User: A tryptophan juts from a helix of this target, a toxin from Betaproteobacteria, with leucines beside it and acidic residues nearby. How does the starting nanobody meet that surface?

Target: MLRIRFTNSAEADLLELWLTIAEENLVAADESLDSIQSTVSLLATQPEMGRARPELANGLRCFPTRTSYIIFYMLDKDGLLVVRMLHHARDIDADYFS

Starting nanobody: QVQLVESGGGLVQAGGSLRLSCTASGRNFIVYFMAWFRQAPGKERDRVSAISPSGSRTWYHDSVKGRFTISRDNAKNTVYLQMNSLKPEDTAVYYCAARFLGWSGDPDDYDYWGQGTQVTVSS

The two are predicted to dock like this:
């Protein structure tokens, strides 16, 4: 199982995700973090499961969560790095990964 | 980087009460799962209680259920442990711990720790 890390941007994305859901349902907001943890743990065991997105950034992969958000991650020498968490309805381009 | 500082420990007679506080500095406290652990001399560090980011879910070790209450005030970046009906076997160093995604009973899974506050319950 690879070591898991989050960039500062991914942590900010998770806070934004939590706050958005919590406006409607505090329990669902907390459950979304549990769901994301489970998904990231799965990716740490099989990191190739995500779809490659080289058009967005070199080495980038994405994987959907049980929420409306998509995990964007890459591998480096230290393990699995989550770089962004973005809502699937967004027009996602390379500027999100600069 | 998160720093945790516990306070509120001390000496109390059996049957008494104490309220521990743990104040966090740093970013994104609200998305952290928070826990209190304790360690008596010669014992392993055990989870006493835990609380989810919103406070909507709590967990208590069976030995403290009904006597201890965990809560959090996200506006103040603070977690509390209200300890009532204290017993001599509650004597331990109490530690606040934070985990960035999900919670665990394993101390090795926690990302940040306070330095601990001593609680001593006399007969």
């Amino acid at each position: 199982m690879l070591r898991i890390r989050f960039t500062n941007s991914a942590e900010a994305d998770l806070l934004e995700l939590w706050l958005t859901i919590a406006e409607e349902n505090l329990v669902a907001a907390d459950e979304s973090l549990d769901s994301i943890q489970s998904t990231v743990s799965l990716l740490a065991t099989q990191p190739e499961m995500g779809r490659a997105r080289p058009e967005l950034a070199n080495g980038l992969r994405c994987f959907p969560t049980r929420t409306s958000y998509i995990i964007f991650y890459m591998l480096d020498k230290d393990g699995l790095l989550v770089v962004r968490m973005l809502h699937h309805a967004r027009d996602i381009d390379a500027d999100y990964f600069s | 980087q998160v720093q945790l500082v516990e306070s509120g420990g001390g000496l109390v007679q059996a049957g008494g009460s104490l309220r521990l506080s743990c104040t966090a500095s740093g970013r994104n406290f609200i998305v952290y799962f928070m826990a209190w652990f304790r360690q008596a001399p010669g014992k392993e560090r055990d989870r006493v209680s835990a609380i989810s980011p919103s406070g909507s879910r709590t967990w208590y070790h069976d030995s403290v259920k009904g006597r201890f209450t965990i809560s959090r005030d996200n506006a103040k970046n603070t977690v509390y442990l209200q300890m009532n009906s204290l017993k001599p076997e509650d004597t331990a160093v109490y530690y606040c711990a934070a985990r960035f995604l999900g919670w665990s009973g394993d101390p090795d899974d926690y990302d940040y720790w306070g330095q601990g506050t001593q609680v001593t319950v006399s007969s």

Expert: The binder's CDR1 loop covers target Trp18 and Leu15, CDR2 surrounds target Asp30, and CDR3 reaches target Phe6. Numbering runs sequentially along each chain, without an antibody scheme. Every structure here is modeled, and every binding outcome is a prediction rather than a measurement.

User: The first candidate puts phenylalanine in place of Asn28 and asparagine in place of Ser54. Binder Asn28 grazes target Glu11, Ala12 and Leu15, while Ser54 touches target Trp18 and Leu26 and hydrogen-bonds to Asp30. What happens?

Expert: The pair is predicted to weaken binding greatly, so the starting nanobody remains the working design. No reliable pose emerges. Either larger side chain might crowd the interface.

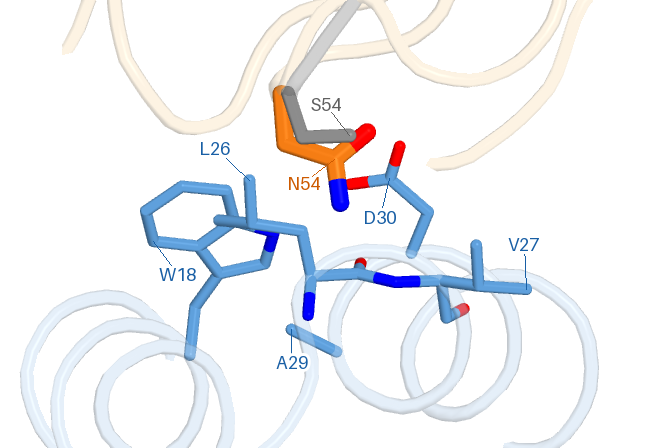
Asparagine in place of Ser54, overlaid on the earlier pose near target Trp18, Leu26 and Asp30, with the old side chain gray, the new orange and target residues blue. Here and below, any dashes link polar atoms that lie close in one sampled model; the text counts only contacts that most of the models share.

User: What about threonine in place of Ser52, asparagine in place of Pro53 and lysine in place of Ser56? Both serines hydrogen-bond to target Asp30, Ser56 also touches target Val27, and the proline rests against target Trp18, Asp30 and Leu33.

Expert: Predicted binding is far weaker, with no dependable pose. Together these replacements probably disrupt a close fit around the aspartate.

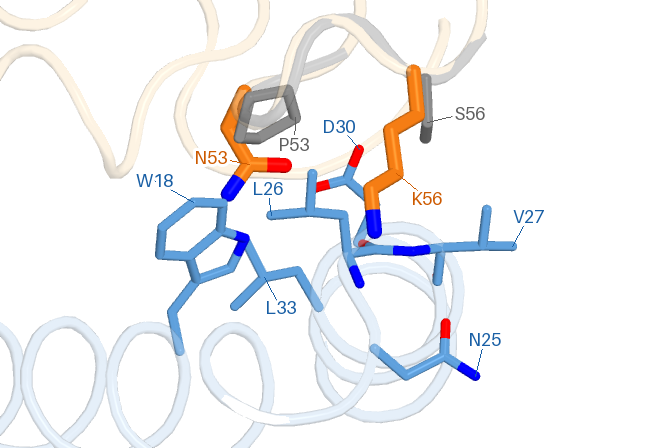
Asparagine in place of Pro53 and lysine in place of Ser56, overlaid on the earlier pose near target Trp18, Val27 and Asp30.

User: And tyrosine in place of Ile30, which lies against target Trp18, with threonine in place of Arg99, which brushes target Gln37?

Expert: This is predicted to weaken binding sharply. Tyr30 meets target Leu15 and Trp18, while Thr99 has no lasting contact. Despite some gains elsewhere, binder Leu101 loses target Leu33 and Ile36, suggesting that CDR3 sits less well.

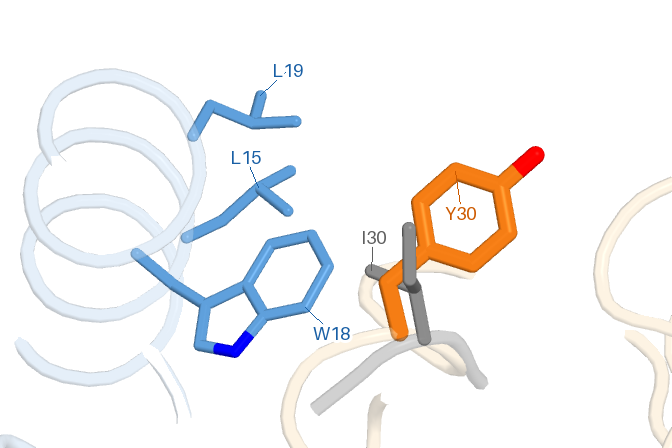
Tyrosine in place of Ile30, beside target Leu15, Trp18 and Leu19.

User: Suppose there is alanine in place of Ser54, the serine touching target Trp18, Leu26 and Asp30?

Expert: That is predicted to strengthen binding and becomes the working design. Alanine gives up the side-chain hydrogen bond to target Asp30 but keeps the backbone bond and the packing. A small nonpolar group probably suits the greasy Trp18 and Leu26 surface better than a hydroxyl.

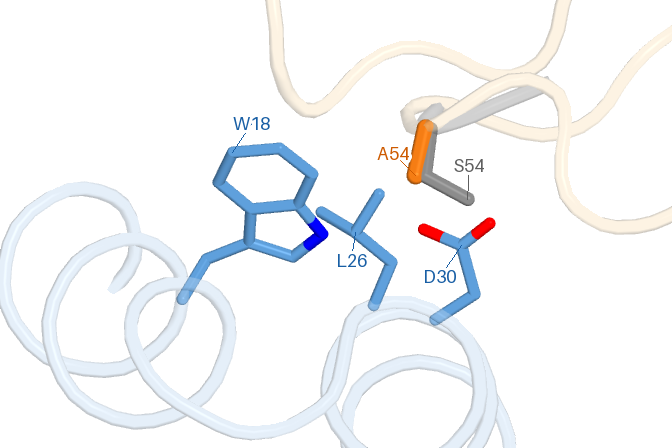
Alanine in place of Ser54, beside target Trp18, Leu26 and Asp30.

User: How about lysine in place of Arg27 and alanine in place of Leu101? The arginine skims target Asn8, and the leucine contacts target Phe6, Leu33, Ile36 and Gln37.

Expert: Binding is predicted to weaken. Lys27 holds no steady contact, and Ala101 only grazes target Leu14, Leu33 and Gln37. Lost hydrophobic bulk is the likelier cause, though the two effects are not separated.

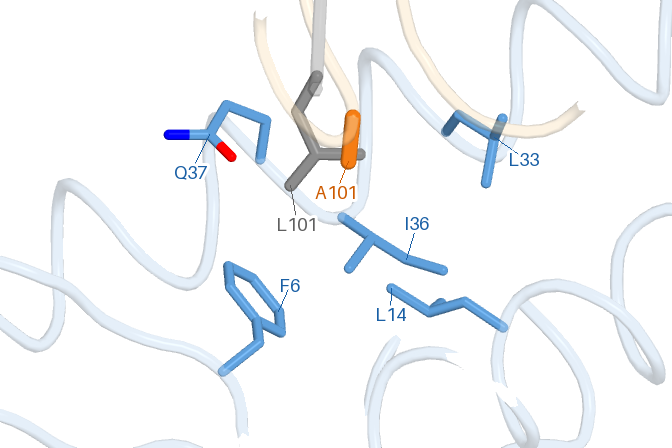
Alanine in place of Leu101, beside target Phe6, Leu33, Ile36 and Gln37.

User: Binder Arg57 forms a salt bridge with target Asp34. What does asparagine in place of Arg57 do?

Expert: It is predicted to weaken binding. Asn57 has no stable partner, and binder Ile30 loses target Leu15. A short, neutral amide presumably lacks both the reach and the charge for this aspartate.

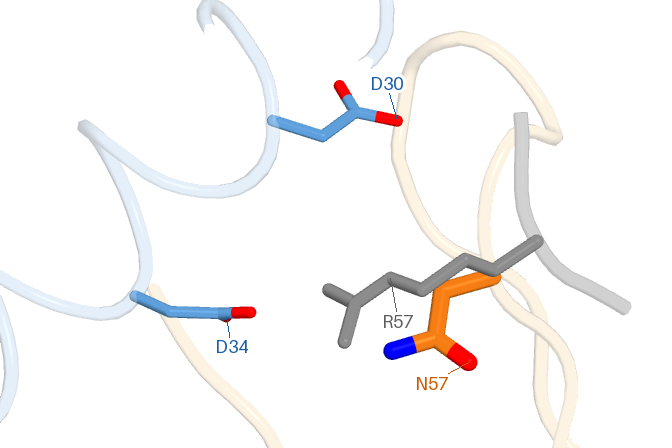
Asparagine in place of Arg57, with target Asp30 and Asp34.

User: And proline in place of Ser52, which touches and hydrogen-bonds to target Asp30?

Expert: Predicted binding is about unchanged, so serine stays. Proline touches Asp30 without the hydrogen bond, and binder Arg57 loses its salt bridge. New backbone hydrogen bonds from binder Leu101 and Trp103 to target Asp34 may compensate.

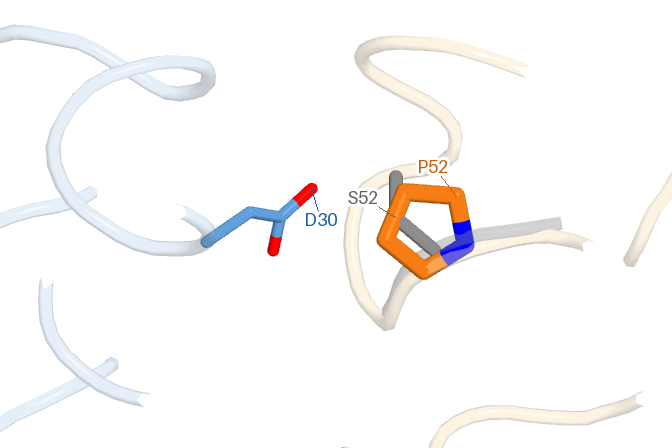
Proline in place of Ser52, beside target Asp30.

User: What of methionine in place of Ala54? The alanine sits against target Trp18 and Leu26, its backbone bonded to Asp30.

Expert: The prediction is much weaker binding, without a trustworthy pose. The space that accepts serine or alanine seems too tight for a long side chain, even a nonpolar one.

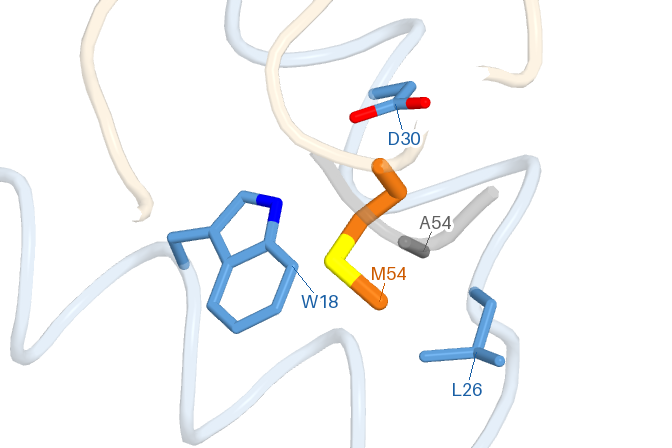
Methionine in place of Ala54, with target Trp18, Leu26 and Asp30.

User: Binder Val31 touches target Leu15 and Trp18. How does isoleucine in place of Val31 fare?

Expert: It is predicted to strengthen binding and joins the working design. Isoleucine keeps both contacts and also reaches target Leu14 and Leu33, although binder Ile30 loses Leu15. The extra carbon probably fills spare hydrophobic space between the helices.

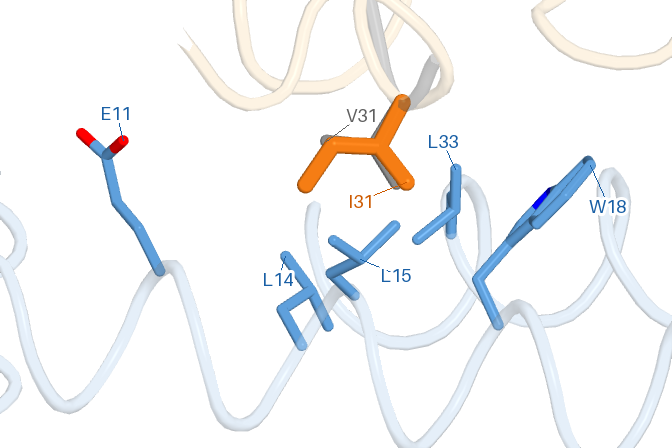
Isoleucine in place of Val31, among target Leu14, Leu15, Trp18 and Leu33.

User: What about threonine in place of Asn28, which now hydrogen-bonds to target Glu11?

Expert: Predicted binding holds about level, and the candidate is set aside. Thr28 makes no steady contact, but binder Arg27 gains a salt bridge and Tyr32 a hydrogen bond to that glutamate, perhaps offsetting the loss.

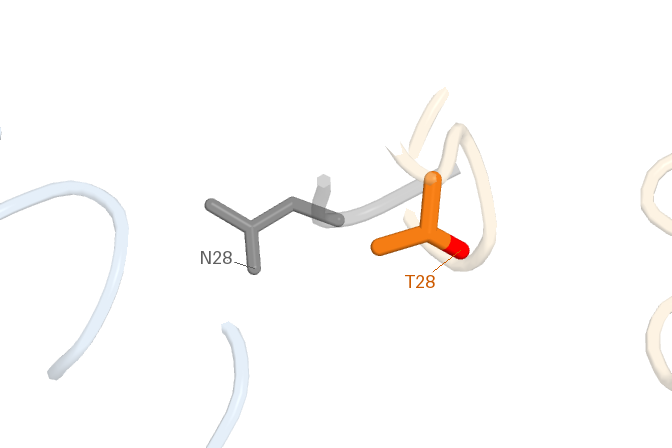
Threonine in place of Asn28, with the old binder overlaid on the new pose and no target residue near enough to draw.

User: Now take threonine in place of Asn28 together with serine in place of Phe29. The asparagine bonds to target Glu11, while the phenylalanine has no regular target contact.

Expert: Together they are predicted to strengthen binding, and both carry forward. Thr28 now lies against target Glu11, Ala12 and Leu15, and binder Tyr32 touches and hydrogen-bonds to Glu11. Ser29 stays off the target. Since threonine alone changes little, the serine may act indirectly, letting CDR1 settle differently.

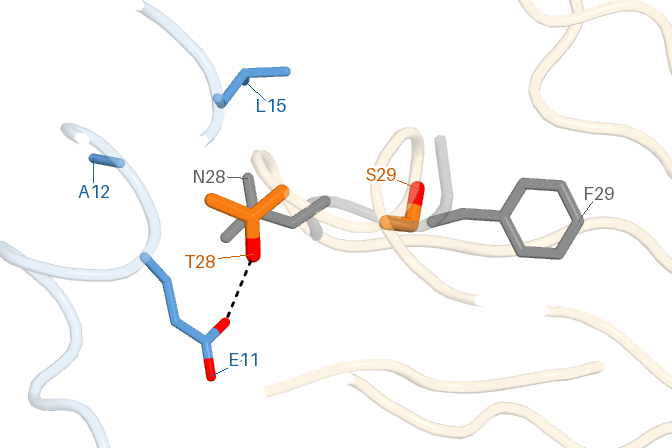
Threonine in place of Asn28 and serine in place of Phe29, with target Glu11, Ala12 and Leu15.

User: In CDR3, consider alanine in place of Arg99, leucine in place of Phe100 and arginine in place of Gly102. Only the phenylalanine has steady contacts, with target Phe6, Glu11 and Leu14.

Expert: Stronger binding is predicted, so all three enter the working design. Leu100 retains target Phe6 and Glu11, Arg102 brushes target Gln37, and Ala99 has no steady partner. Binder Leu101 picks up target Leu14. These modest shifts do not clearly explain the gain or single out one replacement.

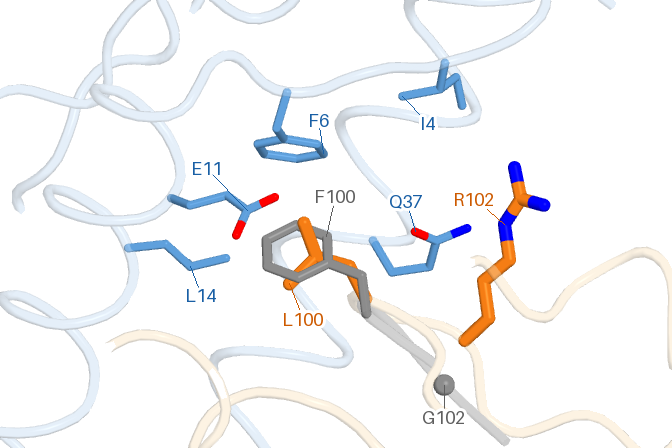
Leucine in place of Phe100 and arginine in place of Gly102, with target Phe6, Glu11, Leu14 and Gln37.

User: What follows from arginine in place of Thr28, tyrosine in place of Phe33 and methionine in place of Ser56? The threonine bonds to target Glu11 and touches Leu15, the phenylalanine meets target Leu33, and the serine bonds to target Asp30 beside Val27.

Expert: The combination is predicted to weaken binding. Yet Arg28 gains a salt bridge with target Glu11, Tyr33 hydrogen-bonds to target Asp34, and Met56 touches target Leu26 and Val27 with a backbone bond to Asp30. Losing the serine hydroxyl, along with binder Pro53's contact with Asp30, may outweigh these additions.

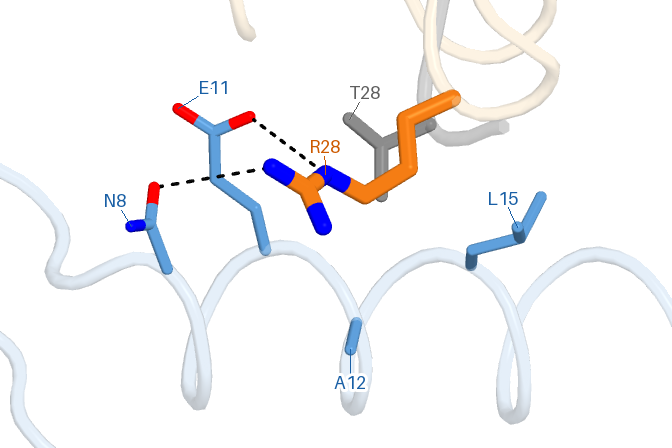
Arginine in place of Thr28, beside target Asn8, Glu11, Ala12 and Leu15.

User: And aspartate in place of Tyr32 with arginine in place of Pro53? The tyrosine bonds to target Glu11, and the proline nestles against target Trp18, Asp30 and Leu33.

Expert: Binding is predicted to weaken severely, and no pose is convincing. Aspartate may repel the glutamate, while arginine would bring bulk and charge into a snug, largely hydrophobic spot.

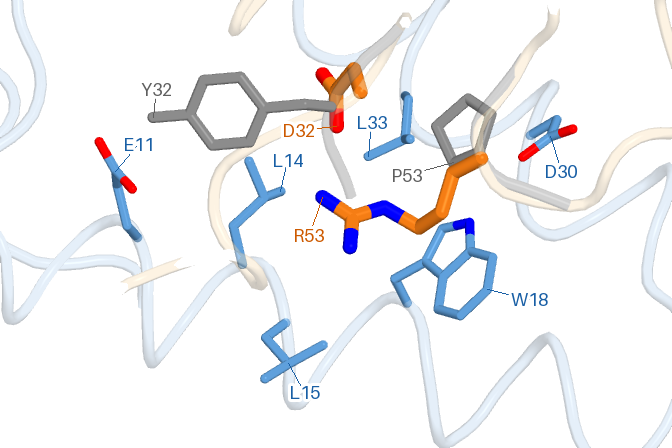
Aspartate in place of Tyr32 and arginine in place of Pro53, overlaid on the earlier pose near target Glu11, Trp18, Asp30 and Leu33.

User: What about glycine in place of Ile31 and leucine in place of Pro53? The isoleucine covers target Leu14, Leu15 and Trp18, and the proline has those same Trp18, Asp30 and Leu33 contacts.

Expert: This too is predicted to weaken binding greatly, leaving the pose unresolved. Glycine removes a hydrophobic side chain, and leucine lacks the ring that may shape CDR2. Either could be responsible.

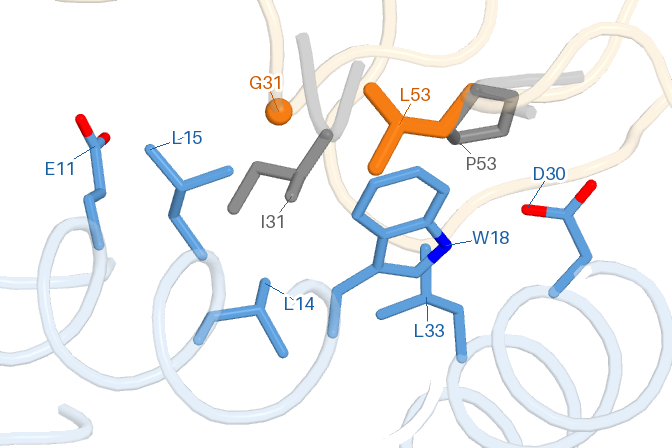
Glycine in place of Ile31 and leucine in place of Pro53, with target Leu14, Leu15, Trp18 and Leu33.

User: How does proline in place of Ala54 fare, given alanine's contacts with target Trp18 and Leu26 and its backbone bond to Asp30?

Expert: Far weaker binding is predicted. Proline merely touches target Asp30, while binder Ser52 loses its hydrogen bond there. Proline has no backbone NH to donate, which probably unsettles the network around the aspartate.

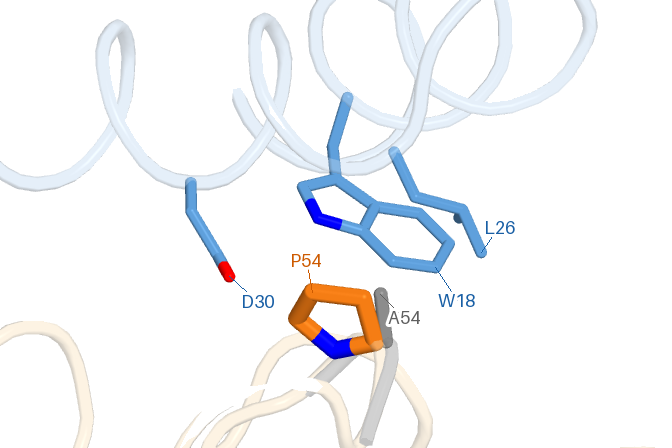
Proline in place of Ala54, with target Trp18, Leu26 and Asp30.

User: Consider tryptophan in place of Tyr32 and alanine in place of Ser52. The old residues hydrogen-bond to target Glu11 and Asp30, respectively.

Expert: The pair is predicted to weaken binding. Trp32 has no lasting contact, and Ala52 touches target Asp30 without bonding. Because proline at 52 loses that bond at little predicted cost, the tyrosine may matter more, but this candidate cannot settle it.

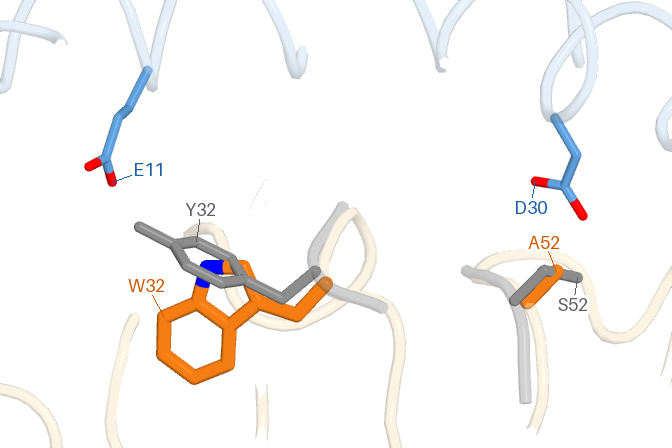
Tryptophan in place of Tyr32 and alanine in place of Ser52, with target Glu11 and Asp30.

User: And arginine in place of Ser56, which touches target Val27 and hydrogen-bonds to Asp30?

Expert: That replacement is predicted to weaken binding. Arginine keeps target Val27 but forms neither a hydrogen bond nor a salt bridge with Asp30, and binder Ala54 loses target Trp18. A well-placed hydroxyl apparently matters more here than an opposite charge.

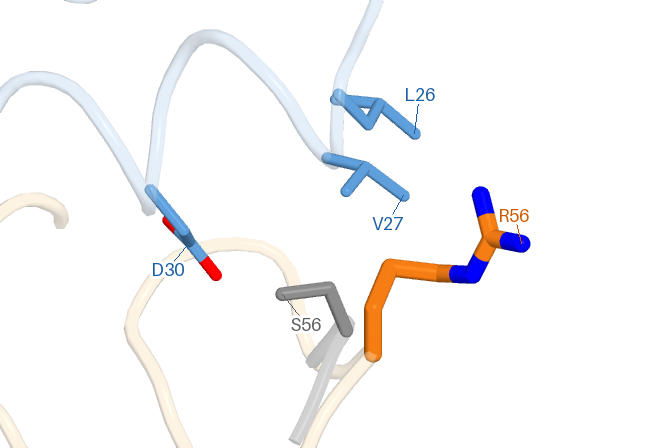
Arginine in place of Ser56, with target Leu26, Val27 and Asp30.

User: Which design comes out best overall?

Expert: It is the working design carrying Thr28, Ser29, Ile31, Ala54, Ala99, Leu100 and Arg102. It is predicted to bind far more strongly than the start, with a confidently modeled interface.

Its sequence: QVQLVESGGGLVQAGGSLRLSCTASGRTSIIYFMAWFRQAPGKERDRVSAISPAGSRTWYHDSVKGRFTISRDNAKNTVYLQMNSLKPEDTAVYYCAAALLRWSGDPDDYDYWGQGTQVTVSS

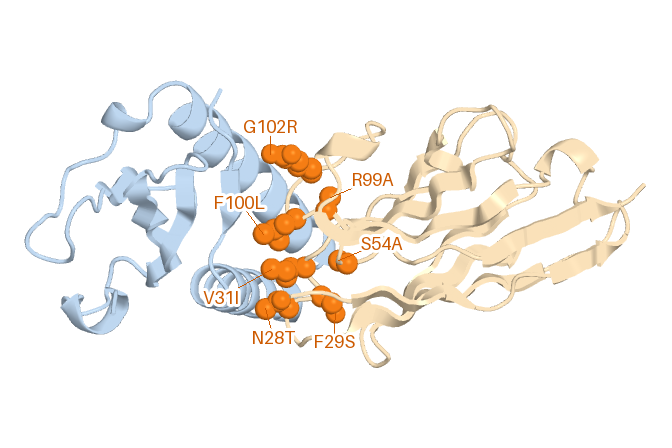
The whole final complex, with the target pale blue, the binder pale orange and side chains that differ from the start as orange spheres.

User: So what does this target want from a binder?

Expert: The predictions favor closely fitted nonpolar side chains around target Trp18 and its neighboring leucines: binder Ile30, Ile31, Pro53 and a small Ala54. Binder Leu100 and Leu101 extend that cover to target Phe6, and binder Phe33 meets target Leu33.

The acidic residues favor well-placed partners. Target Asp30 takes hydrogen bonds from binder Ser52, Ser56 and the backbone of Ala54. Target Glu11 pairs with binder Thr28 and Tyr32, seemingly helped by Ser29, and target Asp34 with binder Arg57.

On the binder, the predictions argue against bulk or proline at 54, long side chains at 56 and a short neutral one at 57. Less certainly, since those replacements come in combinations, they also discourage shrinking 31 or 101 and replacing Tyr32 or Pro53.